# Mapping a nanobody interface on a nucleotidyl transferase domain

An aspartate on a strand of the target, with more acidic residues on one side and hydrophobic ones on the other, gave this site its character. The target was a polymerase nucleotidyl transferase domain-containing protein from Verrucomicrobiota, and the binder was a nanobody.

Target sequence: MKARRLIREDTLRDPRYPAHKIADQLLPYLRVLVEQFQPHRVILFGSYAYGQPNRDSDVDLLIIKELRQSPLKEAIAIRQAWWPVRKVSASLPFDLLVIDEAGHRERLEHAAGFYDRAVSEGLTLA

Starting nanobody: QVQLQESGGGLVQAGGSLRLSCAASGRLPSNYKRGWYRQAPGKERELVATIDNEGYEYYADSVRGRFTIARDNAKNTVYLQMNSLNPEDTAVYYCNARIRFPRDLRKIDYWGQGTQVTVSS

Structure prediction before any mutation:
């Protein structure tokens, strides 16, 4: 119940954004992510946020959280936690980036405009 | 410049199996996500399977349980094992290598030329 109140479902379902087309499939994954990993932010970016997705488009997630292990191991742990979700929702072609607040700030200071766009035009879903 | 070369396509009877291979020529670091896509005549290209640098596998619903993606980083090669083939699997199969740079999120894609798979009834 609390995980559902932390997810910005109204944003995800807003028909202005292409992401609404996959909201039902994406929500179960987001619930597990929020409940088990307590991210500071989850940003959907790329074609499902501000582009024209098709059947071969990735679901691009920027996950800002406290790192308790390497970013690689964090991504692995999230994907492992998602294994049971595939029994109750469609599989999605996720592309994950996991960073901490320091990594986020550093990228805002030095990153090209593509990172700035992902943060400013992306959908903060949690 | 990276070039991707598919092999293993051909004609197979329904219920049969094929194994596709995609070798990269040139330098392709192991951190690229590798994938297989397909395009049947008159249809849009669709994603079939991916495997990322962490080993996460994604499969389209239409192939899950029948197809298996695998990579061999030492040979810079990715495979698609296709079992229980049916005529709806008939398509040109393309391999892909892509990376999203984590610092600025820029994306680079490389595509193969494609290999024909034909499944006869």

Every structure and binding outcome here was computed, and none was measured. Numbering runs sequentially along each chain, without an antibody scheme. "The parent" means the best design at the time, from which each mutant was made.

## CDR2 and CDR3 at the loop and the acidic strands

The first mutant carried Y56R and Y58A, and predicted binding was impaired. In the parent's CDR2, Tyr56 lay against target Arg79 and Arg86, while Tyr58 covered the target loop of Ser91, Leu92 and Pro93. The mutant could not be placed reliably. Putting arginine beside arginines and removing a ring from the loop could each have hurt.

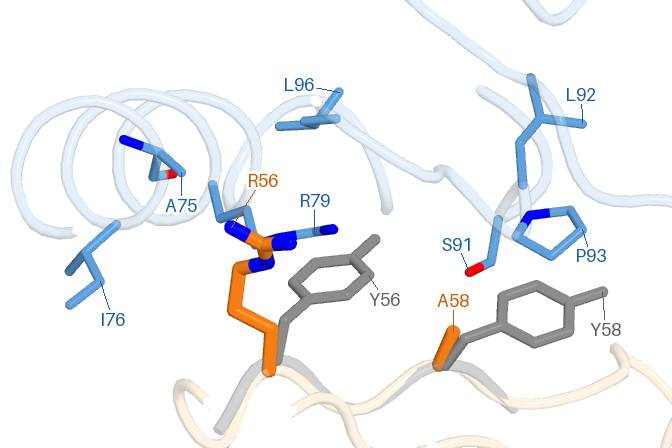
Y56R and Y58A overlaid on the parent's pose near target Arg79, Ser91, Leu92 and Pro93, with old side chains gray, new ones orange and target residues blue. Throughout, dashed lines are the polar contacts of just the one model drawn; the description keeps to bonds found in a majority of the models.

Carrying R100W, the modelled complex appeared far less stable than the parent. Arg100 in CDR3 had formed salt bridges with target Asp60 and Asp95 while leaning on Phe45. Tryptophan might suit a phenylalanine neighbour, but it brings no charge for the aspartates, which probably explains why no dependable pose emerged.

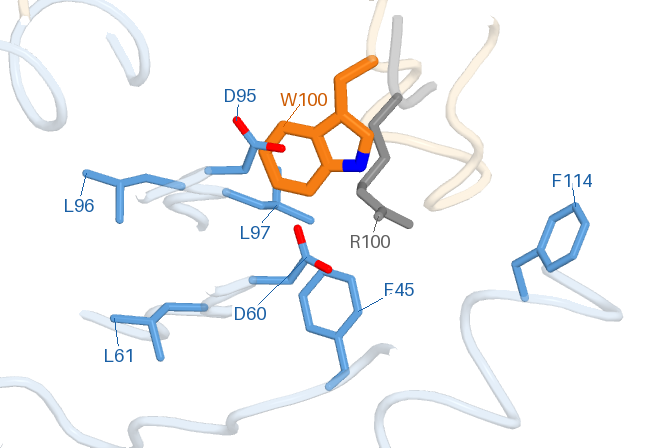
R100W with target Phe45, Asp60, Asp95 and Leu97.

R100Y and R103Y, placed in the parent, shifted predicted binding sharply for the worse. The swaps removed the charges that CDR3 had paired with target Asp60 and Asp95 (through Arg100) and Glu106 (through Arg103). The binding mode became uncertain, and the cost could not be divided between them.

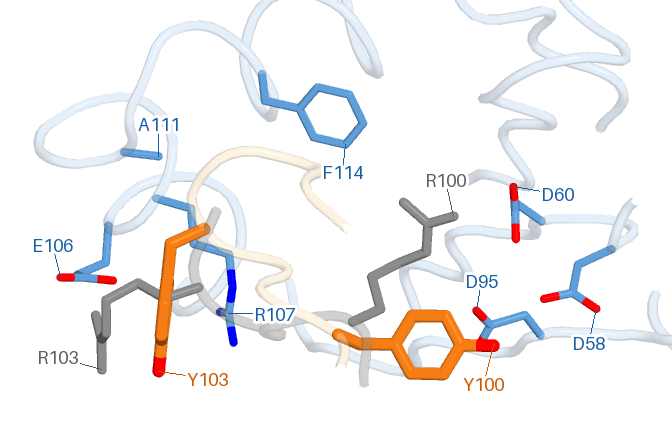
R100Y and R103Y overlaid on the parent's pose near target Asp60, Asp95 and Glu106.

The binder was next changed by R103D and L105F, and a large predicted impairment followed. Aspartate put a negative charge where Arg103 had paired with target Glu106. Phenylalanine added bulk where Leu105 had nestled among target Phe45, Leu97 and Tyr115. Repulsion and crowding were both plausible, but there was no trustworthy pose to check.

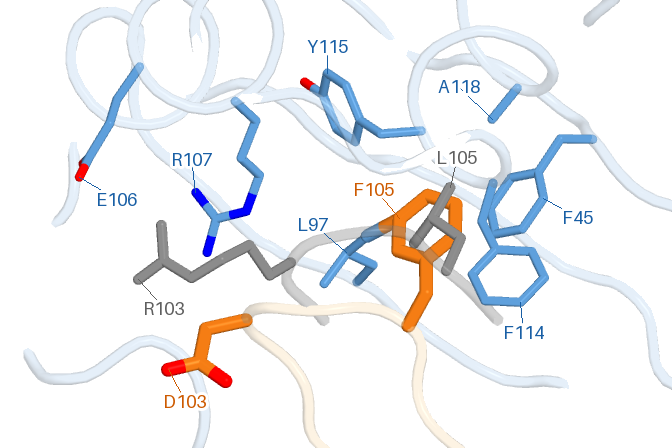
R103D and L105F with target Phe45, Leu97, Glu106 and Tyr115.

With Y58A and R106M, the computed complex looked much less stable. Binder Tyr58 again gave up the ring that had covered target Ser91 to Pro93, whereas Arg106 in CDR3 had only grazed target Phe114. That made the tyrosine the likelier cause, although Y58A was not tested alone and this mutant had no convincing placement.

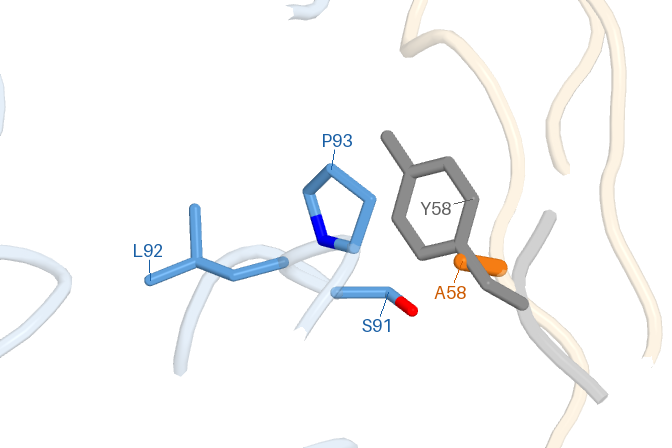
Y58A with target Ser91, Leu92 and Pro93.

Putting R100M and P102Y into the parent moved predicted binding unfavorably. Methionine kept much of the reach of binder Arg100 but none of its charge. Binder Pro102 had made a backbone hydrogen bond to target Arg107, and replacing it may also have loosened CDR3. The mutant's geometry was too uncertain to confirm either idea.

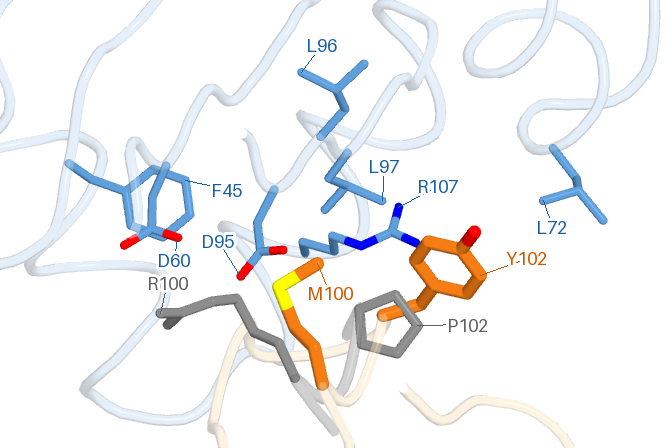
R100M and P102Y with target Phe45, Asp60, Asp95 and Arg107.

The swaps R103T and L105I brought a predicted impairment. Threonine could not replace the salt bridge from binder Arg103 to target Glu106. Isoleucine branches closer to the backbone than leucine, so it may have fitted differently against target Phe45, Leu97 and Tyr115. No reliable pose was available to separate these effects.

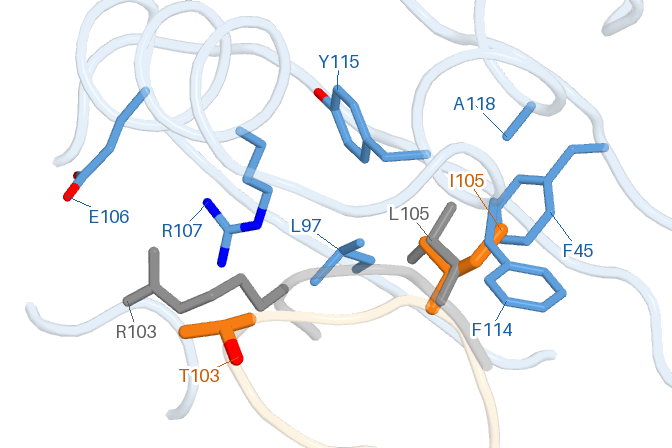
R103T and L105I with target Phe45, Leu97, Glu106 and Tyr115.

## CDR1 and the aspartate cluster

Carrying N31W, the modelled complex appeared about as stable as the parent. Neither asparagine nor tryptophan at this CDR1 position held a consistent contact with the target, so the larger ring apparently had nothing to bury itself against. Framework Glu46 stopped packing against target Arg55 with little net consequence, and the parent was retained.

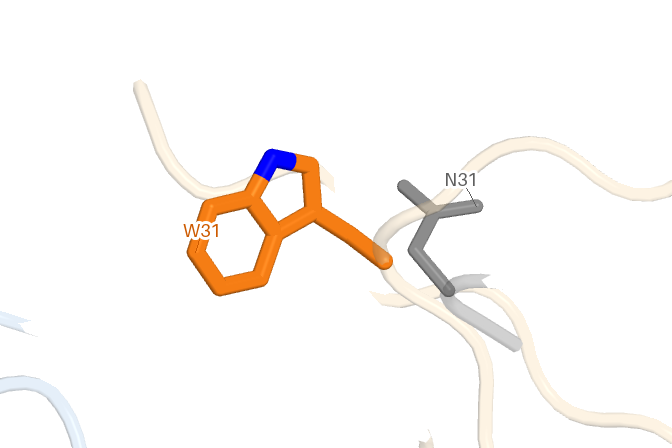
N31W, with no target residue near enough to be drawn.

R100F, introduced alone, shifted predicted binding strongly in the wrong direction. Phenylalanine could in principle have packed against target Phe45, as binder Arg100 did, but it offered nothing to Asp60 and Asp95. Like the tryptophan mutant it found no settled pose, suggesting that an aromatic ring could not stand in for the charge.

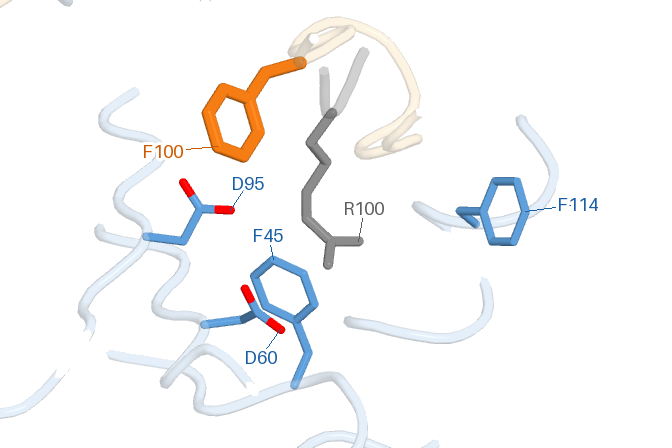
R100F with target Phe45, Asp60, Asp95 and Phe114.

The binder was changed by K33F and E57W, and predicted binding suffered heavily. Lys33 in CDR1 had formed a salt bridge with target Asp58, which phenylalanine cannot do. Glu57 in CDR2 had bonded to target Arg86 through its backbone, which need not depend on the side chain. The lysine was thus the more obvious suspect, though the paired swaps and doubtful pose left that unproven.

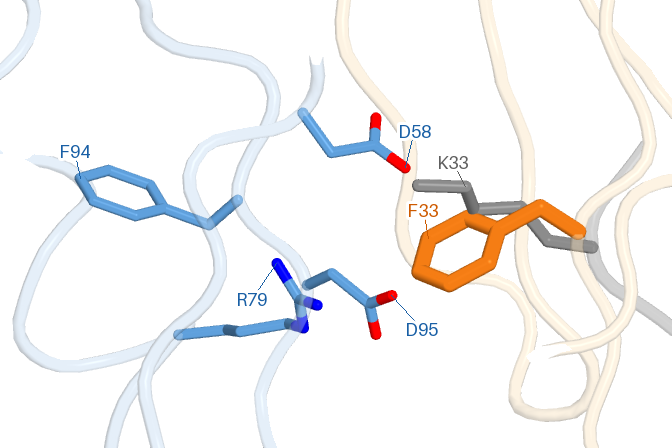
K33F overlaid on the parent's pose near target Asp58, Arg79, Phe94 and Asp95.

## The helix face around target Leu72

With N53F and E54A, the computed complex appeared more stable than the parent. In CDR2, Asn53 had made no lasting contact, but Phe53 settled onto target Leu72, Ala75 and Ile76, a nonpolar helix face well suited to a ring. Binder Glu54 had lain against Leu72 and Ile76, and the smaller Ala54 met target Ile76 and Arg79. Added packing and the removal of a charge from a greasy surface may both have helped.

Elsewhere, binder Lys33 gained a hydrogen bond to the backbone of target Phe94, and binder Tyr56 gained one to target Ser91. Framework Arg45, Glu46 and Leu47 lost contacts with target Asp56, Arg55 and Pro93, respectively. This mutant became the parent.

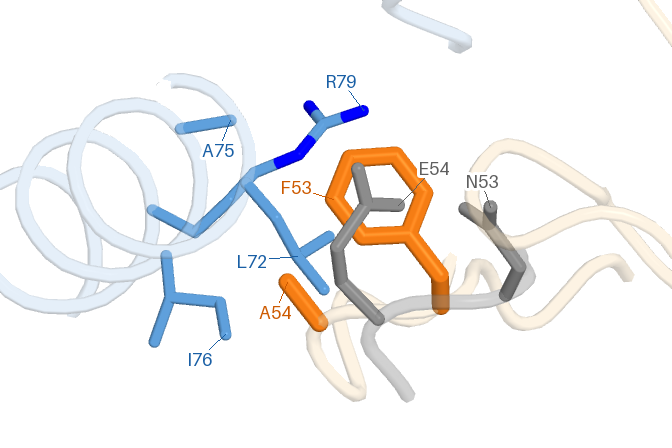
N53F and E54A with target Leu72, Ala75, Ile76 and Arg79.

S30D and P102Q, placed in that parent, left predicted binding about where it was. In CDR1, Asp30 rested on target Leu72, which serine had only brushed. In CDR3, Gln102 kept the backbone hydrogen bond to target Arg107 and added packing against Leu97. The extra contacts brought no evident benefit, and neither swap was kept.

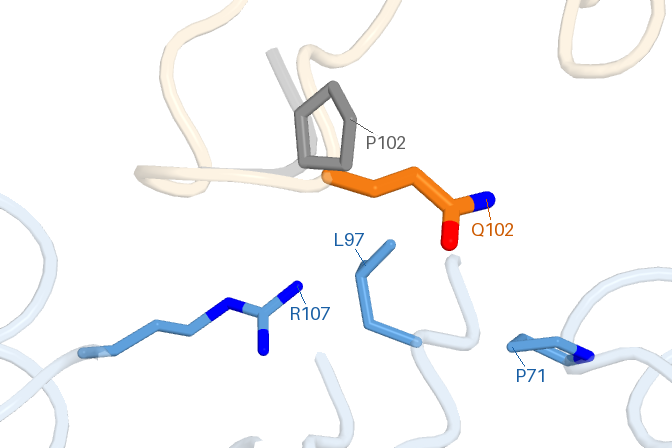
P102Q with target Pro71, Leu97 and Arg107.

N31W was then made in the parent carrying N53F and E54A, and predicted binding was enhanced. Where binder Asn31 had no stable partner, Trp31 spread across target Pro71, Leu72, Ala75 and Leu97, spanning helix and strand. Binder Ser30, Arg100 and Leu105 also gained packing against target Leu72, Leu97 and Leu62, respectively.

The same swap had been neutral earlier, so its value depended on the CDR2 changes. Perhaps they seated the nanobody so that the indole could reach this patch. Trp31 was carried forward in the new parent.

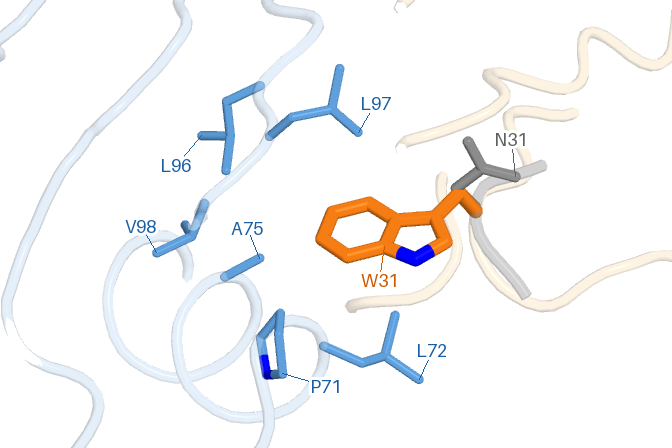
N31W with target Pro71, Leu72, Ala75 and Leu97.

## Across the strands and neighbouring helices

Carrying W31I and L105I, the modelled complex appeared far less stable. Binder Ile31 held none of tryptophan's contacts, and Ser30 came away from target Leu72. Binder Ile105 still met target Phe45, Leu97 and Tyr115 but traded Leu62 for Phe114. The vacated helix patch looked like the larger loss, though both swaps could have contributed. New salt bridges from binder Lys33 and Lys107 to the target's aspartates did not compensate.

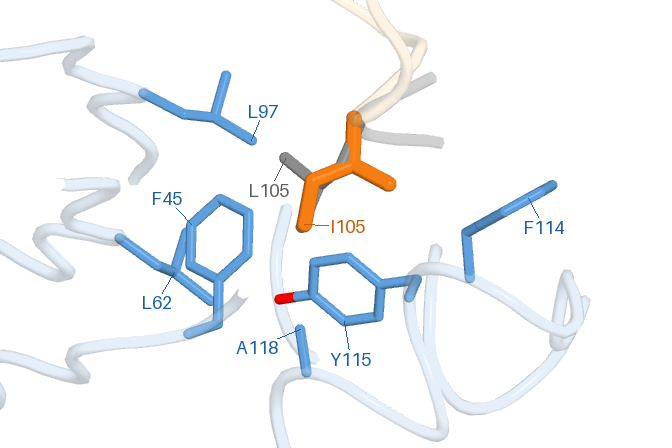
L105I with target Phe45, Leu62, Leu97, Phe114 and Tyr115.

R100E, placed in the parent, shifted predicted binding very unfavorably. Binder Glu100 lost arginine's salt bridges to target Asp60 and Asp95, along with its packing against Phe45 and Leu97. It sat against Asp95 instead, where the like charges presumably repelled. Binder Trp31 and Leu105 also lost touch with target Leu97 and Leu62, respectively.

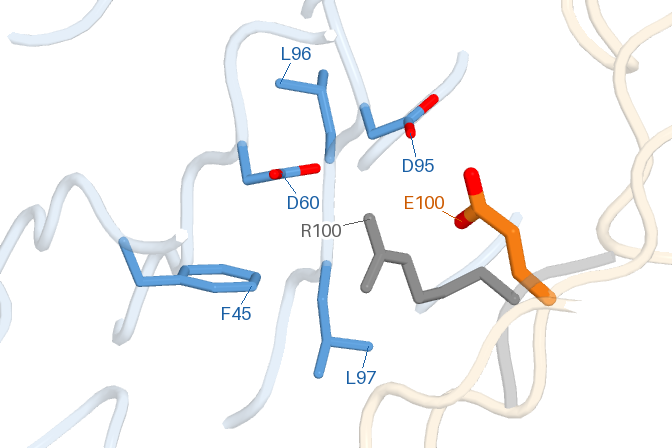
R100E with target Phe45, Asp60, Asp95 and Leu97.

The binder was changed by W31I and R100H, with severe predicted impairment. Binder Ile31 again failed to engage the target helix. Binder His100 touched target Asp95 but formed no salt bridge, as expected of a shorter, mostly neutral side chain. Framework Arg64 also ended up near the like charge of target Arg86. With both positions disrupted, neither swap could take all the blame.

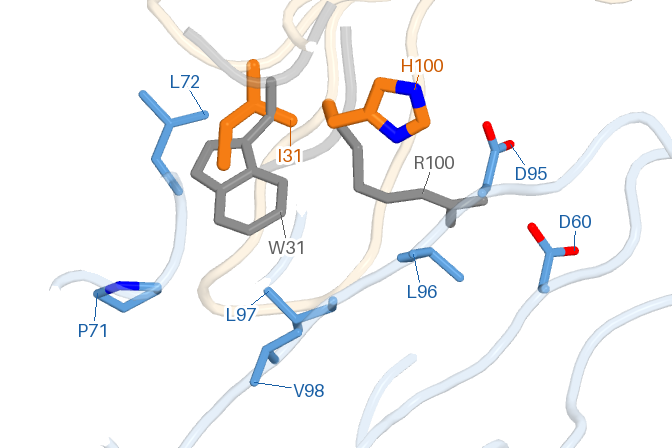
W31I and R100H with target Asp60, Pro71, Leu72, Asp95 and Leu97.

With D52L and F53M, the computed complex looked much less stable than the parent. Leucine removed the charge that binder Asp52 had paired with target Arg79. Flexible methionine replaced the flat ring that had covered target Leu72, Ala75 and Ile76. Either could have weakened the hold of CDR2 on the helix, but the mutant gave no credible pose to inspect.

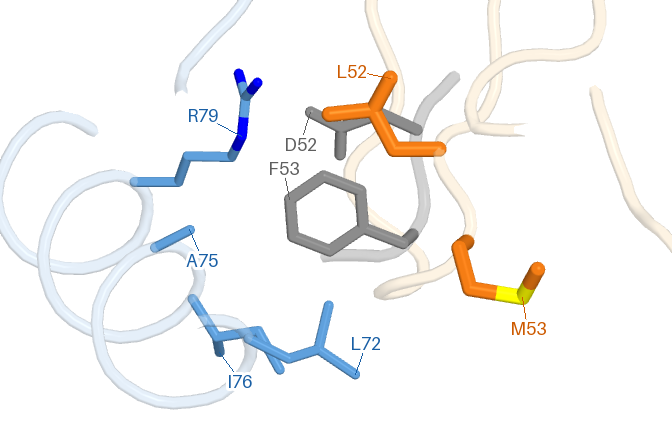
D52L and F53M with target Leu72, Ala75, Ile76 and Arg79.

L105Q on its own pushed predicted binding far below the parent's. Binder Leu105 had occupied a hydrophobic pocket lined by target Phe45, Leu62, Leu97 and Tyr115. The mutant could not be positioned with confidence, probably because a polar amide is costly to bury among those side chains.

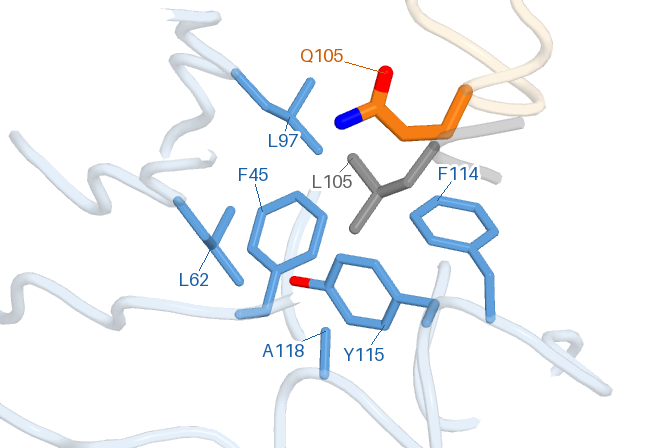
L105Q with target Phe45, Leu62, Leu97 and Tyr115.

## The whole interface

The best design carried N31W, N53F and E54A. It was predicted to bind far better than the starting nanobody, with moderate confidence in the modelled interface.

Its sequence: QVQLQESGGGLVQAGGSLRLSCAASGRLPSWYKRGWYRQAPGKERELVATIDFAGYEYYADSVRGRFTIARDNAKNTVYLQMNSLNPEDTAVYYCNARIRFPRDLRKIDYWGQGTQVTVSS

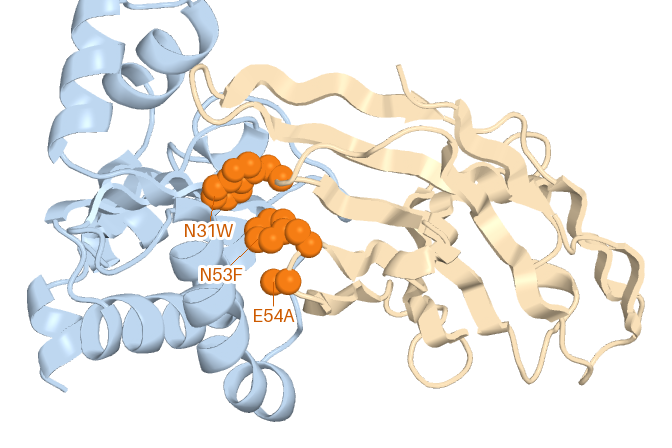
The whole final complex, with the target pale blue, the binder pale orange and the N31W, N53F and E54A side chains as orange spheres.

For this target, the predictions favored positive charge facing the aspartates, with hydrophobic packing alongside. The clearest requirements were binder Arg100, reaching target Asp60 and Asp95, and binder Leu105 in the pocket by target Phe45 and Tyr115. On the helix around target Leu72, they favored Phe53 with a small Ala54 in the binder and, once that pair was present, Trp31.

Evidence from paired swaps also supported keeping binder Lys33 opposite target Asp58, binder Asp52 opposite target Arg79, the CDR2 tyrosines at 56 and 58, and Arg103 in CDR3. The changes to avoid were aromatic, neutral or acidic replacements at binder position 100 and a polar side chain at 105. Even isoleucine or phenylalanine at 105, and isoleucine at 31, appeared only in double mutants predicted to bind worse.